Client: My target is a DUF4376 domain-containing protein from Deefgea: MDYFFYDLSTGEVTQVGQTSPEVFEVMVYAGRQKVAGVAKVGQRYIDGVLVDVVPVVTREHIAAKIADTRWQYETGGTIWQGKPVNTERDAVALLKMAVDDGRSSGIWPPEWKLDDGVFYPLSAGDYESLRVAVRVHIQAAFAWEATELQRLASVADADLSHFTMAQFGAVL

The starting nanobody is: DVQLVESGGGLVQPGGSLRLSCAASESITDNNNMAWYRQGPGEQRELVAVIMRGNHIKYADSVKGRFTISRDNAKNMVYLLMSNLRPEDTAVYYCNRGFRGPWGQGTQVTVSS

In silico complex, binder last:
């Protein structure tokens, strides 16, 4: 015979199976109730009816996905003069320090390791343009997030399950 | 460690289109930076297109609006759709993961009238 148990406090179906009527009769688990019948783990048993749990989509959940997507873009690297550049926050901080020191002292690192693993002899002008490329990349990431949050704010609650983020690659 | 095999190159007239394919020997995920490079005769290898972590895409200025990079992680494939091809697009095209070697054999694209 098919059987299931549900949690008395939540209604969650926690156990399903098949057994003999004799074994079913003696099965007992604290805080749970046995029912003869077919169910799936994760369903709810409410007022004698099995129901599927549908995840609730919230504004907070979507906003968290938007922020995570912005973080992945922000830290995921960019391209400068056909070369890959690390844009993780500690790499950006090191570049900023090198440029700030170069501007104030006139002493620039003789080479800079880019994300291809190659050390490049960069001029002062190269460092300045690299710093600009990194700044523009970070600004674009946060501009995208701000735009997506504004789009989210104009979506009605009933339409949240249909919300889709704009593709970031459209902003070249 | 990962092996990448490029295909889909060939001879095409100016204004034509080609789709390049890159088959990876290992799983490709959204956390991988996947790139197309090209090397023309006597030229250094140059980055053409990249799909980066977070699925953001960058193109070299010379191919912007004409080329489209994409990936299919379920098939371990990366693609480069090239349209409105010009003679200066003639090169050996290479696929790459993580911007570092090793490099495959590449696939030759020749644009000639």
């Amino acid at each position: 015979m098919d059987y299931f148990f549900y949690d008395l406090s939540t209604g969650e179906v926690t156990q399903v199976g098949q057994t003999s009527p004799e074994v079913f009769e003696v099965m007992v688990y604290a805080g749970r109730q046995k029912v003869a019948g077919v169910a799936k783990v994760g369903q709810r048993y409410i007022d004698g009816v099995l129901v599927d749990v549908v995840p609730v989509v919230t504004r907070e959940h979507i906003a968290a996905k938007i922020a995570d997507t912005r973080w992945q873009y922000e830290t995921g690297g960019t391209i400068w003069q056909g070369k890959p550049v690390n844009t993780e926050r500690d790499a950006v901080a090191l570049l900023k320090m090198a440029v700030d020191d170069g501007r104030s002292s006139g002493i620039w690192p003789p080479e800079w390791k880019l994300d291809d693993g190659v050390f490049y002899p960069l001029s002062a002008g190269d460092y300045e343009s690299l710093r600009v490329a990194v700044r523009v990349h970070i600004q674009a990431a946060f501009a995208w997030e701000a735009t997506e949050l504004q789009r989210l704010a104009s979506v009605a609650d009933a339409d949240l399950s249909h919300f889709t983020m704009a593709q970031f690659g459209a902003v070249l | 460690d990962v092996q990448l095999v490029e295909s889909g190159g060939g001879l095409v007239q100016p204004g034509g289109s080609l789709r390049l394919s890159c088959a990876a020997s290992e799983s490709i995920t959204d956390n991988n930076n996947m790139a197309w490079y090209r090397q023309g005769p006597g030229e250094q290898r140059e980055l053409v297109a990249v799909i980066m972590r977070g699925n953001h895409i960058k193109y070299a200025d010379s191919v912007k609006g004409r080329f489209t990079i994409s990936r299919d992680n379920a098939k371990n494939m990366v693609y480069l759709l090239m349209s409105n091809l010009r003679p200066e697009d003639t090169a050996v095209y290479y696929c790459n993961r993580g911007f570092r070697g090793p490099w495959g054999q590449g696939t030759q694209v020749t644009v000639s009238s």

How does it sit?

Consultant: Every structure and binding verdict here is computed, not measured. Numbering runs sequentially along each chain.

In CDR2, Arg53 hydrogen-bonds to the target's helical Thr75 and rests against Gly76. Met52 covers target residues Gly77, Thr78 and Ile79, while His56 meets the target's Tyr73 and Phe168. The binder's Val50, Lys58 and framework Leu47 also gather around Ile79, on a strand. In CDR3, Phe99 touches the target's Pro84 and Asp116, and Arg100 also meets Asp116.

Client: Does serine in place of Arg53 make a better or worse binder?

Consultant: A far worse one, by prediction. No reliable pose emerges, probably because serine is too short to replace arginine's hydrogen bonds to the target's Thr75.

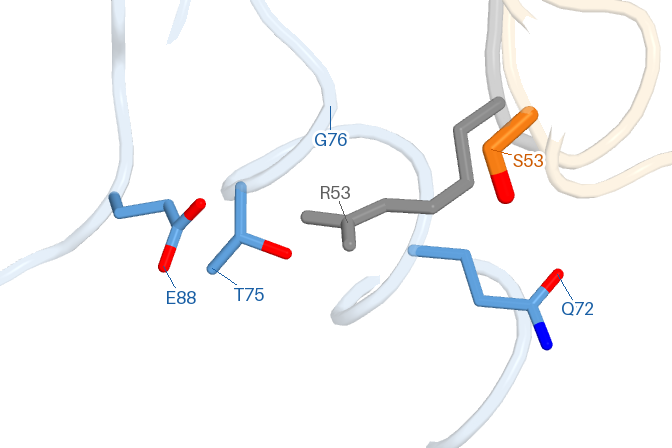
Serine replacing Arg53, overlaid on the earlier pose near Thr75 and Gly76, with the old side chain gray, the new orange and target residues blue. In every panel, a dashed line is a polar contact in that particular model; only those that persist from model to model count as bonds in the text.

Client: With threonine in place of Met52, is it less sticky?

Consultant: Yes, far less in the model, and its placement is uncertain. Short, polar threonine plausibly cannot cover the target's Gly77 to Ile79 as methionine does.

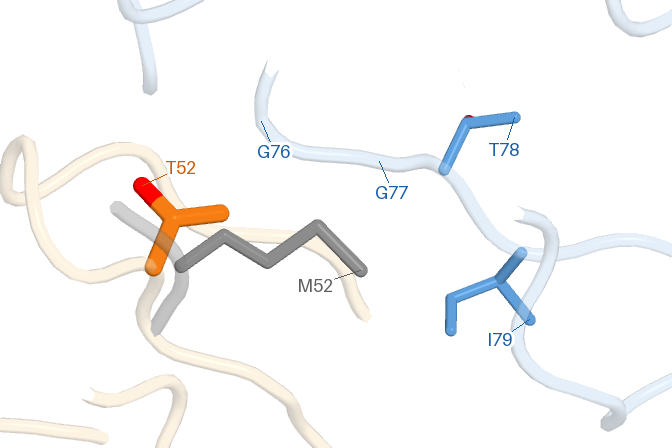
Threonine replacing Met52, overlaid on the earlier pose near Gly77, Thr78 and Ile79.

Client: Do glycine in place of Val50 and alanine in place of Phe99 improve binding?

Consultant: No, predicted binding is far worse, without a dependable pose. Both remove hydrophobic bulk, from the target's Ile79 and Pro84 respectively, so either could be responsible.

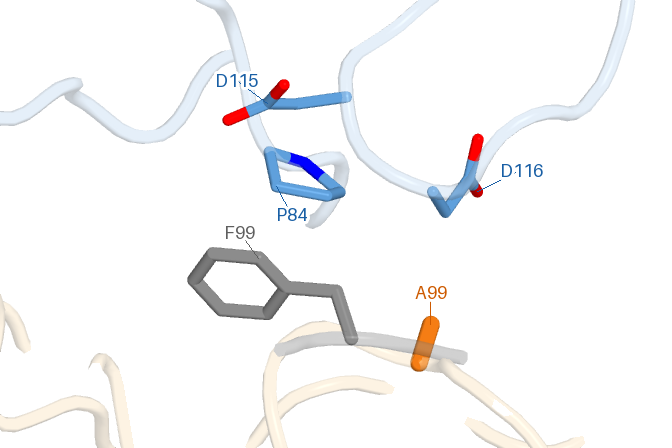
Alanine replacing Phe99, overlaid on the earlier pose near Pro84 and Asp116.

Client: Judge leucine in place of both Val50 and Tyr59: does binding drop?

Consultant: Yes, the prediction drops steeply, and no pose is convincing. Leucine may fit poorly against the target's Ile79. Tyr59 has no steady target contact, but its replacement could matter too.

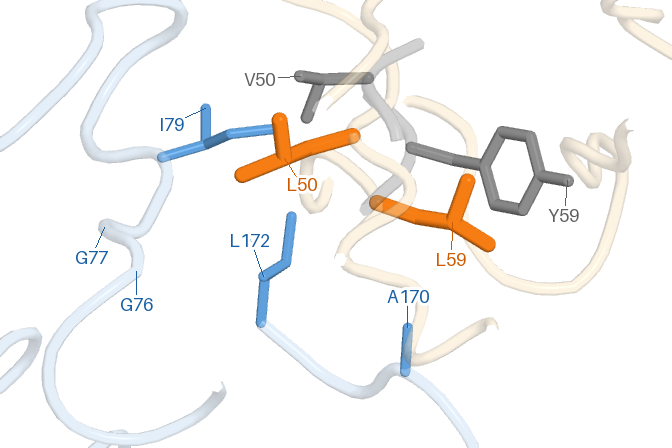
Leucines replacing Val50 and Tyr59, with Ile79 and Leu172.

Client: Is serine in place of Arg53, with threonine in place of Arg100, better or worse?

Consultant: Far worse, as modelled, with no settled pose. Threonine removes a positive charge beside the target's Asp116, but Ser53 alone already does great damage, so threonine's share is unknown.

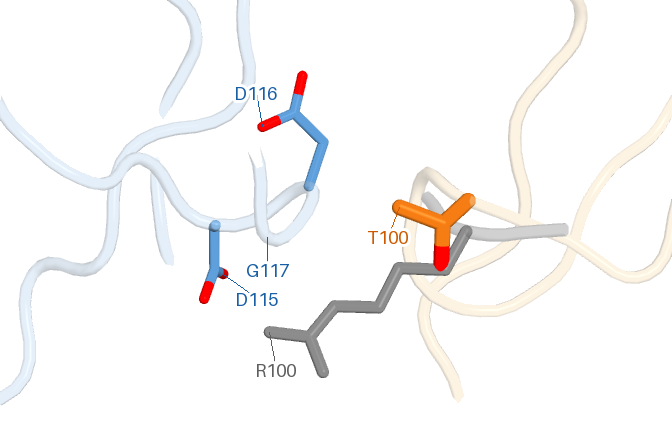
Threonine replacing Arg100, overlaid on the earlier pose near Asp115 and Asp116.

Client: Is it less sticky with threonine in place of Met52 and glutamine in place of His56?

Consultant: Yes, it is predicted to be far less sticky and cannot be placed reliably. Glutamine removes the ring facing the target's Tyr73 and Phe168, though Thr52 could explain the loss by itself.

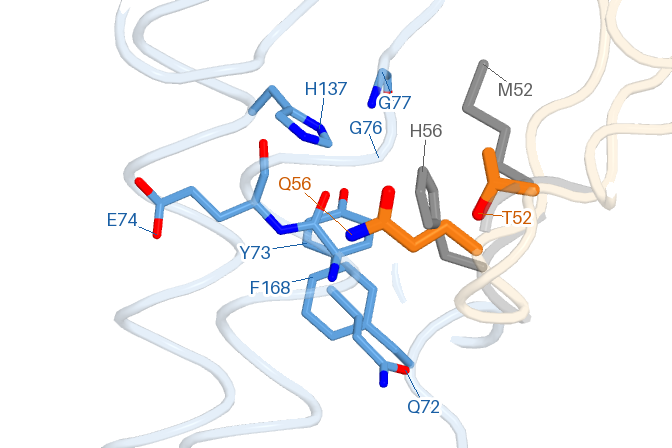
Thr52 and Gln56 substitutions, overlaid on the earlier pose near Tyr73, Gly77 and Phe168.

Client: Does serine in place of Arg53, with tryptophan in place of His56, bind better?

Consultant: No, computed binding is worse. The fall is smaller than with Ser53 alone, so a larger ring near the target's aromatics may compensate somewhat, but the pose is too uncertain to show that.

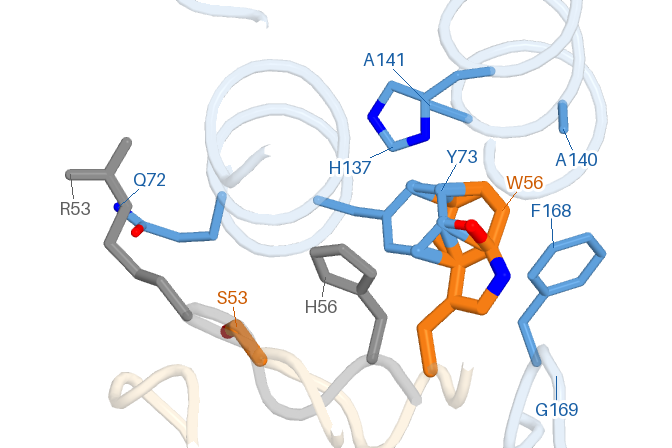
Ser53 and Trp56 substitutions, with Tyr73, His137 and Phe168.

Client: With leucine in place of Met52 and phenylalanine in place of Tyr59, does binding drop?

Consultant: No, predicted binding climbs, and this becomes the working design. Leu52 keeps the target's Gly77 and Thr78 but loses Ile79, and Phe59 grazes its Leu172. The binder's Arg53 gains a salt bridge to the target's Glu88, while His56 leaves Tyr73. That bridge may help, but neither substitution can take sole credit.

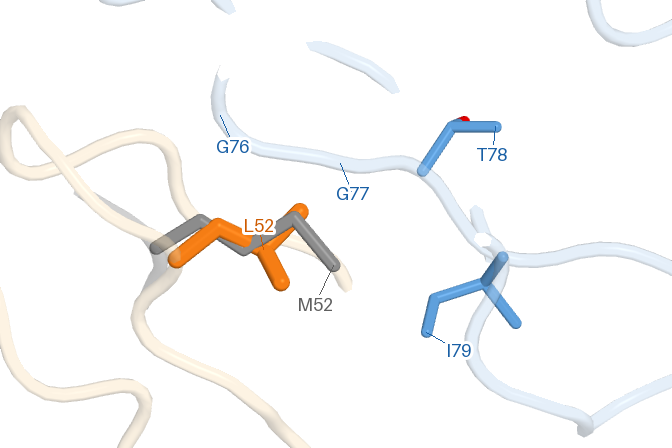
Leucine replacing Met52, with Gly77, Thr78 and Ile79.

Client: Is serine in place of Val50 better or worse?

Consultant: Far worse than the working design, by prediction, with no trustworthy pose. A small hydroxyl side chain is probably a poor partner for the target's oily Ile79.

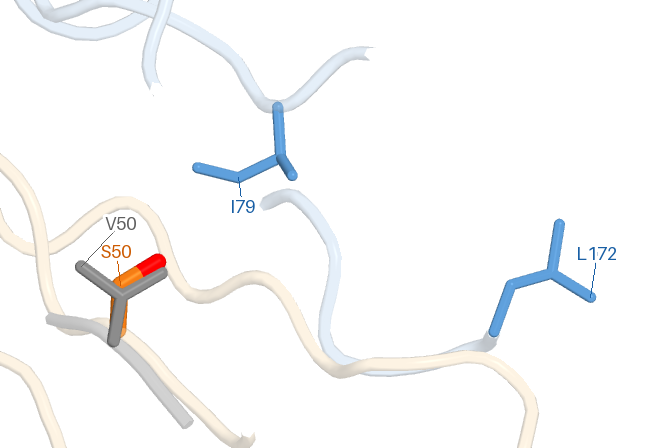
Serine replacing Val50, with Ile79 and Leu172.

Client: Do leucine in place of Gly54 and isoleucine in place of Lys58 make it less sticky?

Consultant: No, it is predicted to be stickier, and both enter the working design. Gly54 only brushes the target's Gln72 and Tyr73, whereas leucine lies against them. The backbones of Leu54 and Asn55 now hydrogen-bond to the target's Gln167. Ile58 keeps Ile79 and trades Leu172 for Thr78. Added hydrophobic contact plausibly outweighs Arg53's lost bond to the Thr75 backbone.

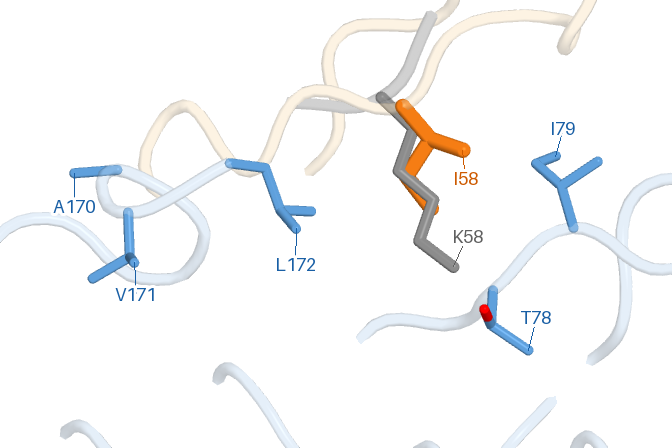
Isoleucine replacing Lys58, with Thr78, Ile79 and Leu172.

Client: Does leucine in place of Asn31 improve binding?

Consultant: Yes, modelled binding goes up, so it joins the working design. This CDR1 asparagine has no steady target contact, but leucine reaches the helical Gln72. The binder's Asn33 also gains a hydrogen bond to the target's Gly76 backbone, and both contacts may contribute.

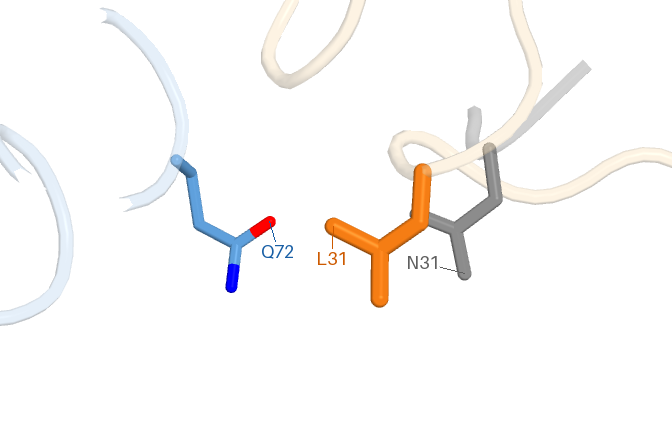
Leucine replacing Asn31, with Gln72.

Client: Judge tryptophan in place of Phe99: does binding drop?

Consultant: Yes, the prediction drops. Tryptophan keeps the target's Pro84 and Asp116, adds Ile79 and Asp115, and hydrogen-bonds to Asp115. These extra contacts leave the decline unexplained.

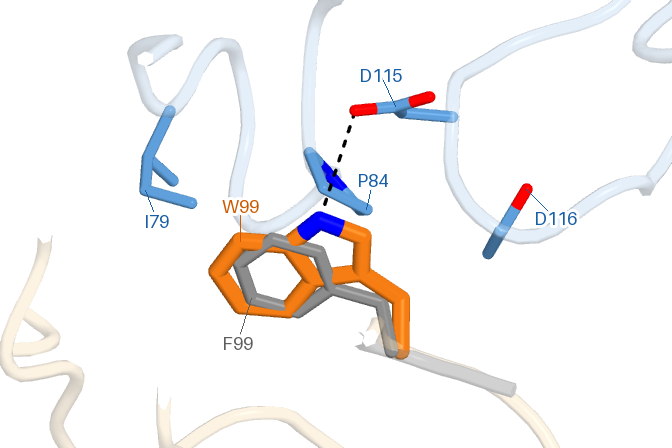
Tryptophan replacing Phe99 near Ile79, Pro84 and Asp115, with the old binder overlaid on the new pose.

Client: Is tyrosine in place of Gly98, with glycine in place of Phe99, better or worse?

Consultant: Far worse in the model, with no credible pose. Gly98 only skims the target's Asp115. Tyrosine might crowd that spot, or losing the ring against Pro84 might be to blame.

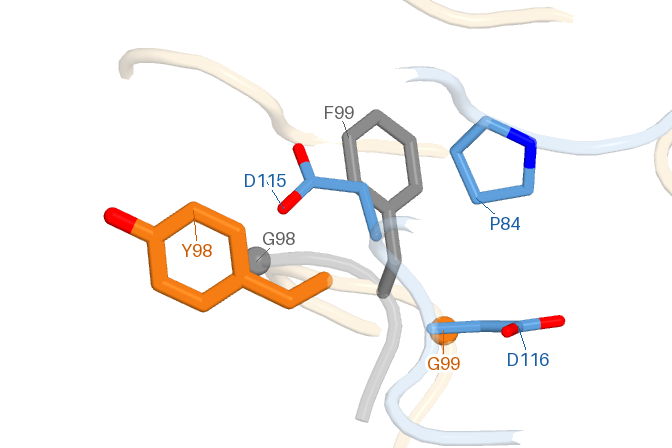
Tyr98 and Gly99 substitutions, overlaid on the earlier pose near Pro84, Asp115 and Asp116.

Client: Is it less sticky with valine in place of Ile58?

Consultant: Yes, less sticky by prediction. One carbon shorter, valine keeps the target's Ile79 but loses Thr78, suggesting that isoleucine's reach matters.

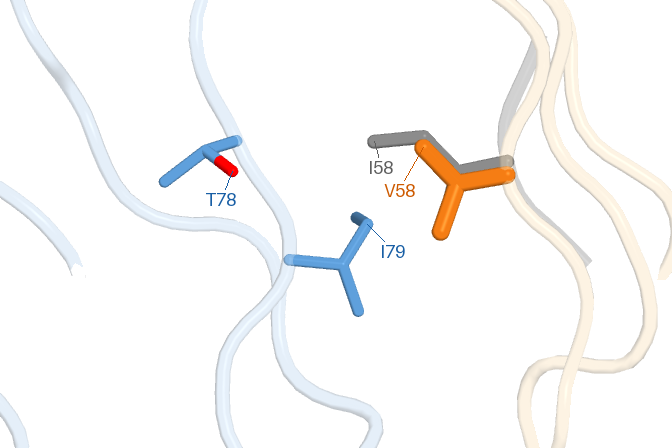
Valine replacing Ile58, with Thr78 and Ile79.

Client: Does isoleucine in place of Arg53 bind better?

Consultant: No, predicted binding is far worse. Isoleucine meets the target's Gln72 and Tyr73, giving up the Thr75 hydrogen bond, Gly76 contact and Glu88 salt bridge. The binder's Leu31 and Leu54 both lose Gln72. Leu54 gains the target's Trp144 and a backbone bond to Phe168, apparently too little compensation.

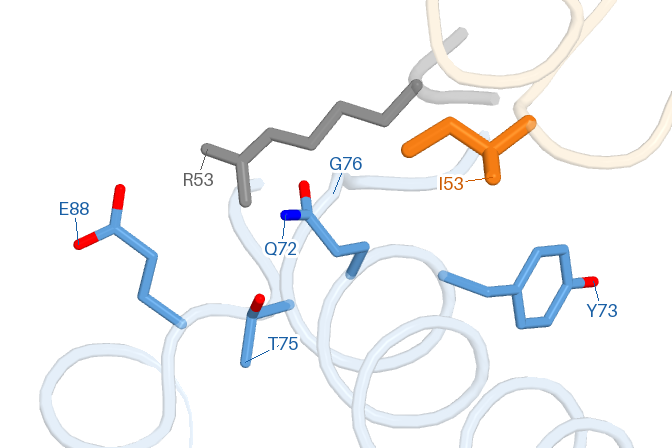
Isoleucine replacing Arg53, with Gln72, Tyr73, Thr75 and Glu88.

Client: With tyrosine in place of Arg53, does binding drop?

Consultant: Yes, computed binding drops sharply. Tyrosine also settles against the target's Gln72 and Tyr73, and the pose shifts. Leu54 gains the target's Trp144 and Phe168, but Asn55 loses its backbone bond to Gln167 and Phe99 leaves Asp116. Bulk seems no substitute for arginine's charge and hydrogen bonding.

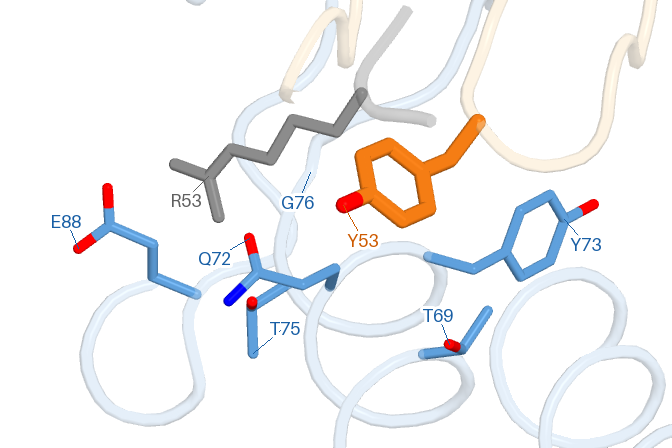
Tyrosine replacing Arg53, with Gln72, Tyr73, Thr75 and Glu88.

Client: Is serine in place of Asn55, with tryptophan in place of Phe99, better or worse?

Consultant: Worse, as predicted. Serine preserves the backbone bond to the target's Gln167, and tryptophan again adds Ile79 and Asp115. Since Trp99 lowers the prediction alone, it is the likelier cause.

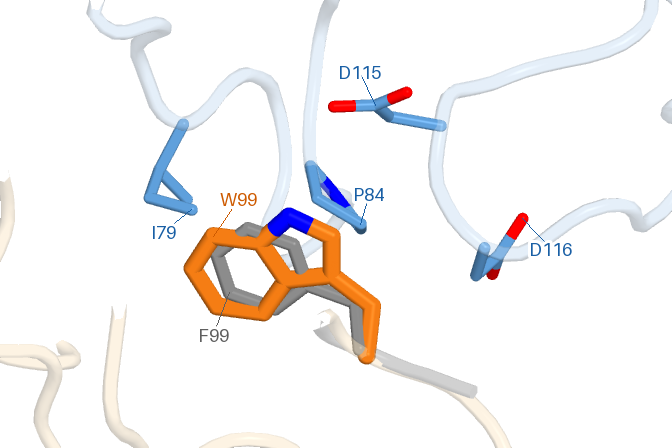
Tryptophan replacing Phe99, with Ile79, Pro84, Asp115 and Asp116.

Client: Which design comes out best?

Consultant: The one carrying Leu31, Leu52, Gly54 changed to leucine, Ile58 and Phe59. Its modelled interface is confident, and its predicted binding is far better than the start's: DVQLVESGGGLVQPGGSLRLSCAASESITDLNNMAWYRQGPGEQRELVAVILRLNHIIFADSVKGRFTISRDNAKNMVYLLMSNLRPEDTAVYYCNRGFRGPWGQGTQVTVSS

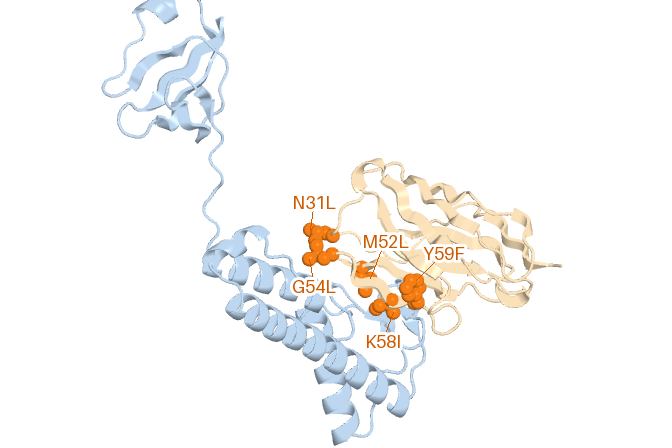
The final complex, with the target pale blue, the binder pale orange and changed side chains as orange spheres.

Client: So what does this target want?

Consultant: The predictions favor arginine at binder position 53, linking the target's Thr75 and Glu88, with leucines at 31 and 54 against the helix around Gln72. Along the target's Thr78 and Ile79, they favor fitted hydrophobic side chains: valine at 50 and isoleucine at 58, alongside Leu47. Phenylalanine at 99 suits the target's Pro84 and Asp116. Leu52 and Phe59 are supported only as a pair, and the backbone at 54 and 55 holds the target's Gln167.

The predictions argue against replacing Arg53, putting small polar residues at 50 or 52, shortening Ile58, or enlarging Phe99 to tryptophan, even though that adds contacts.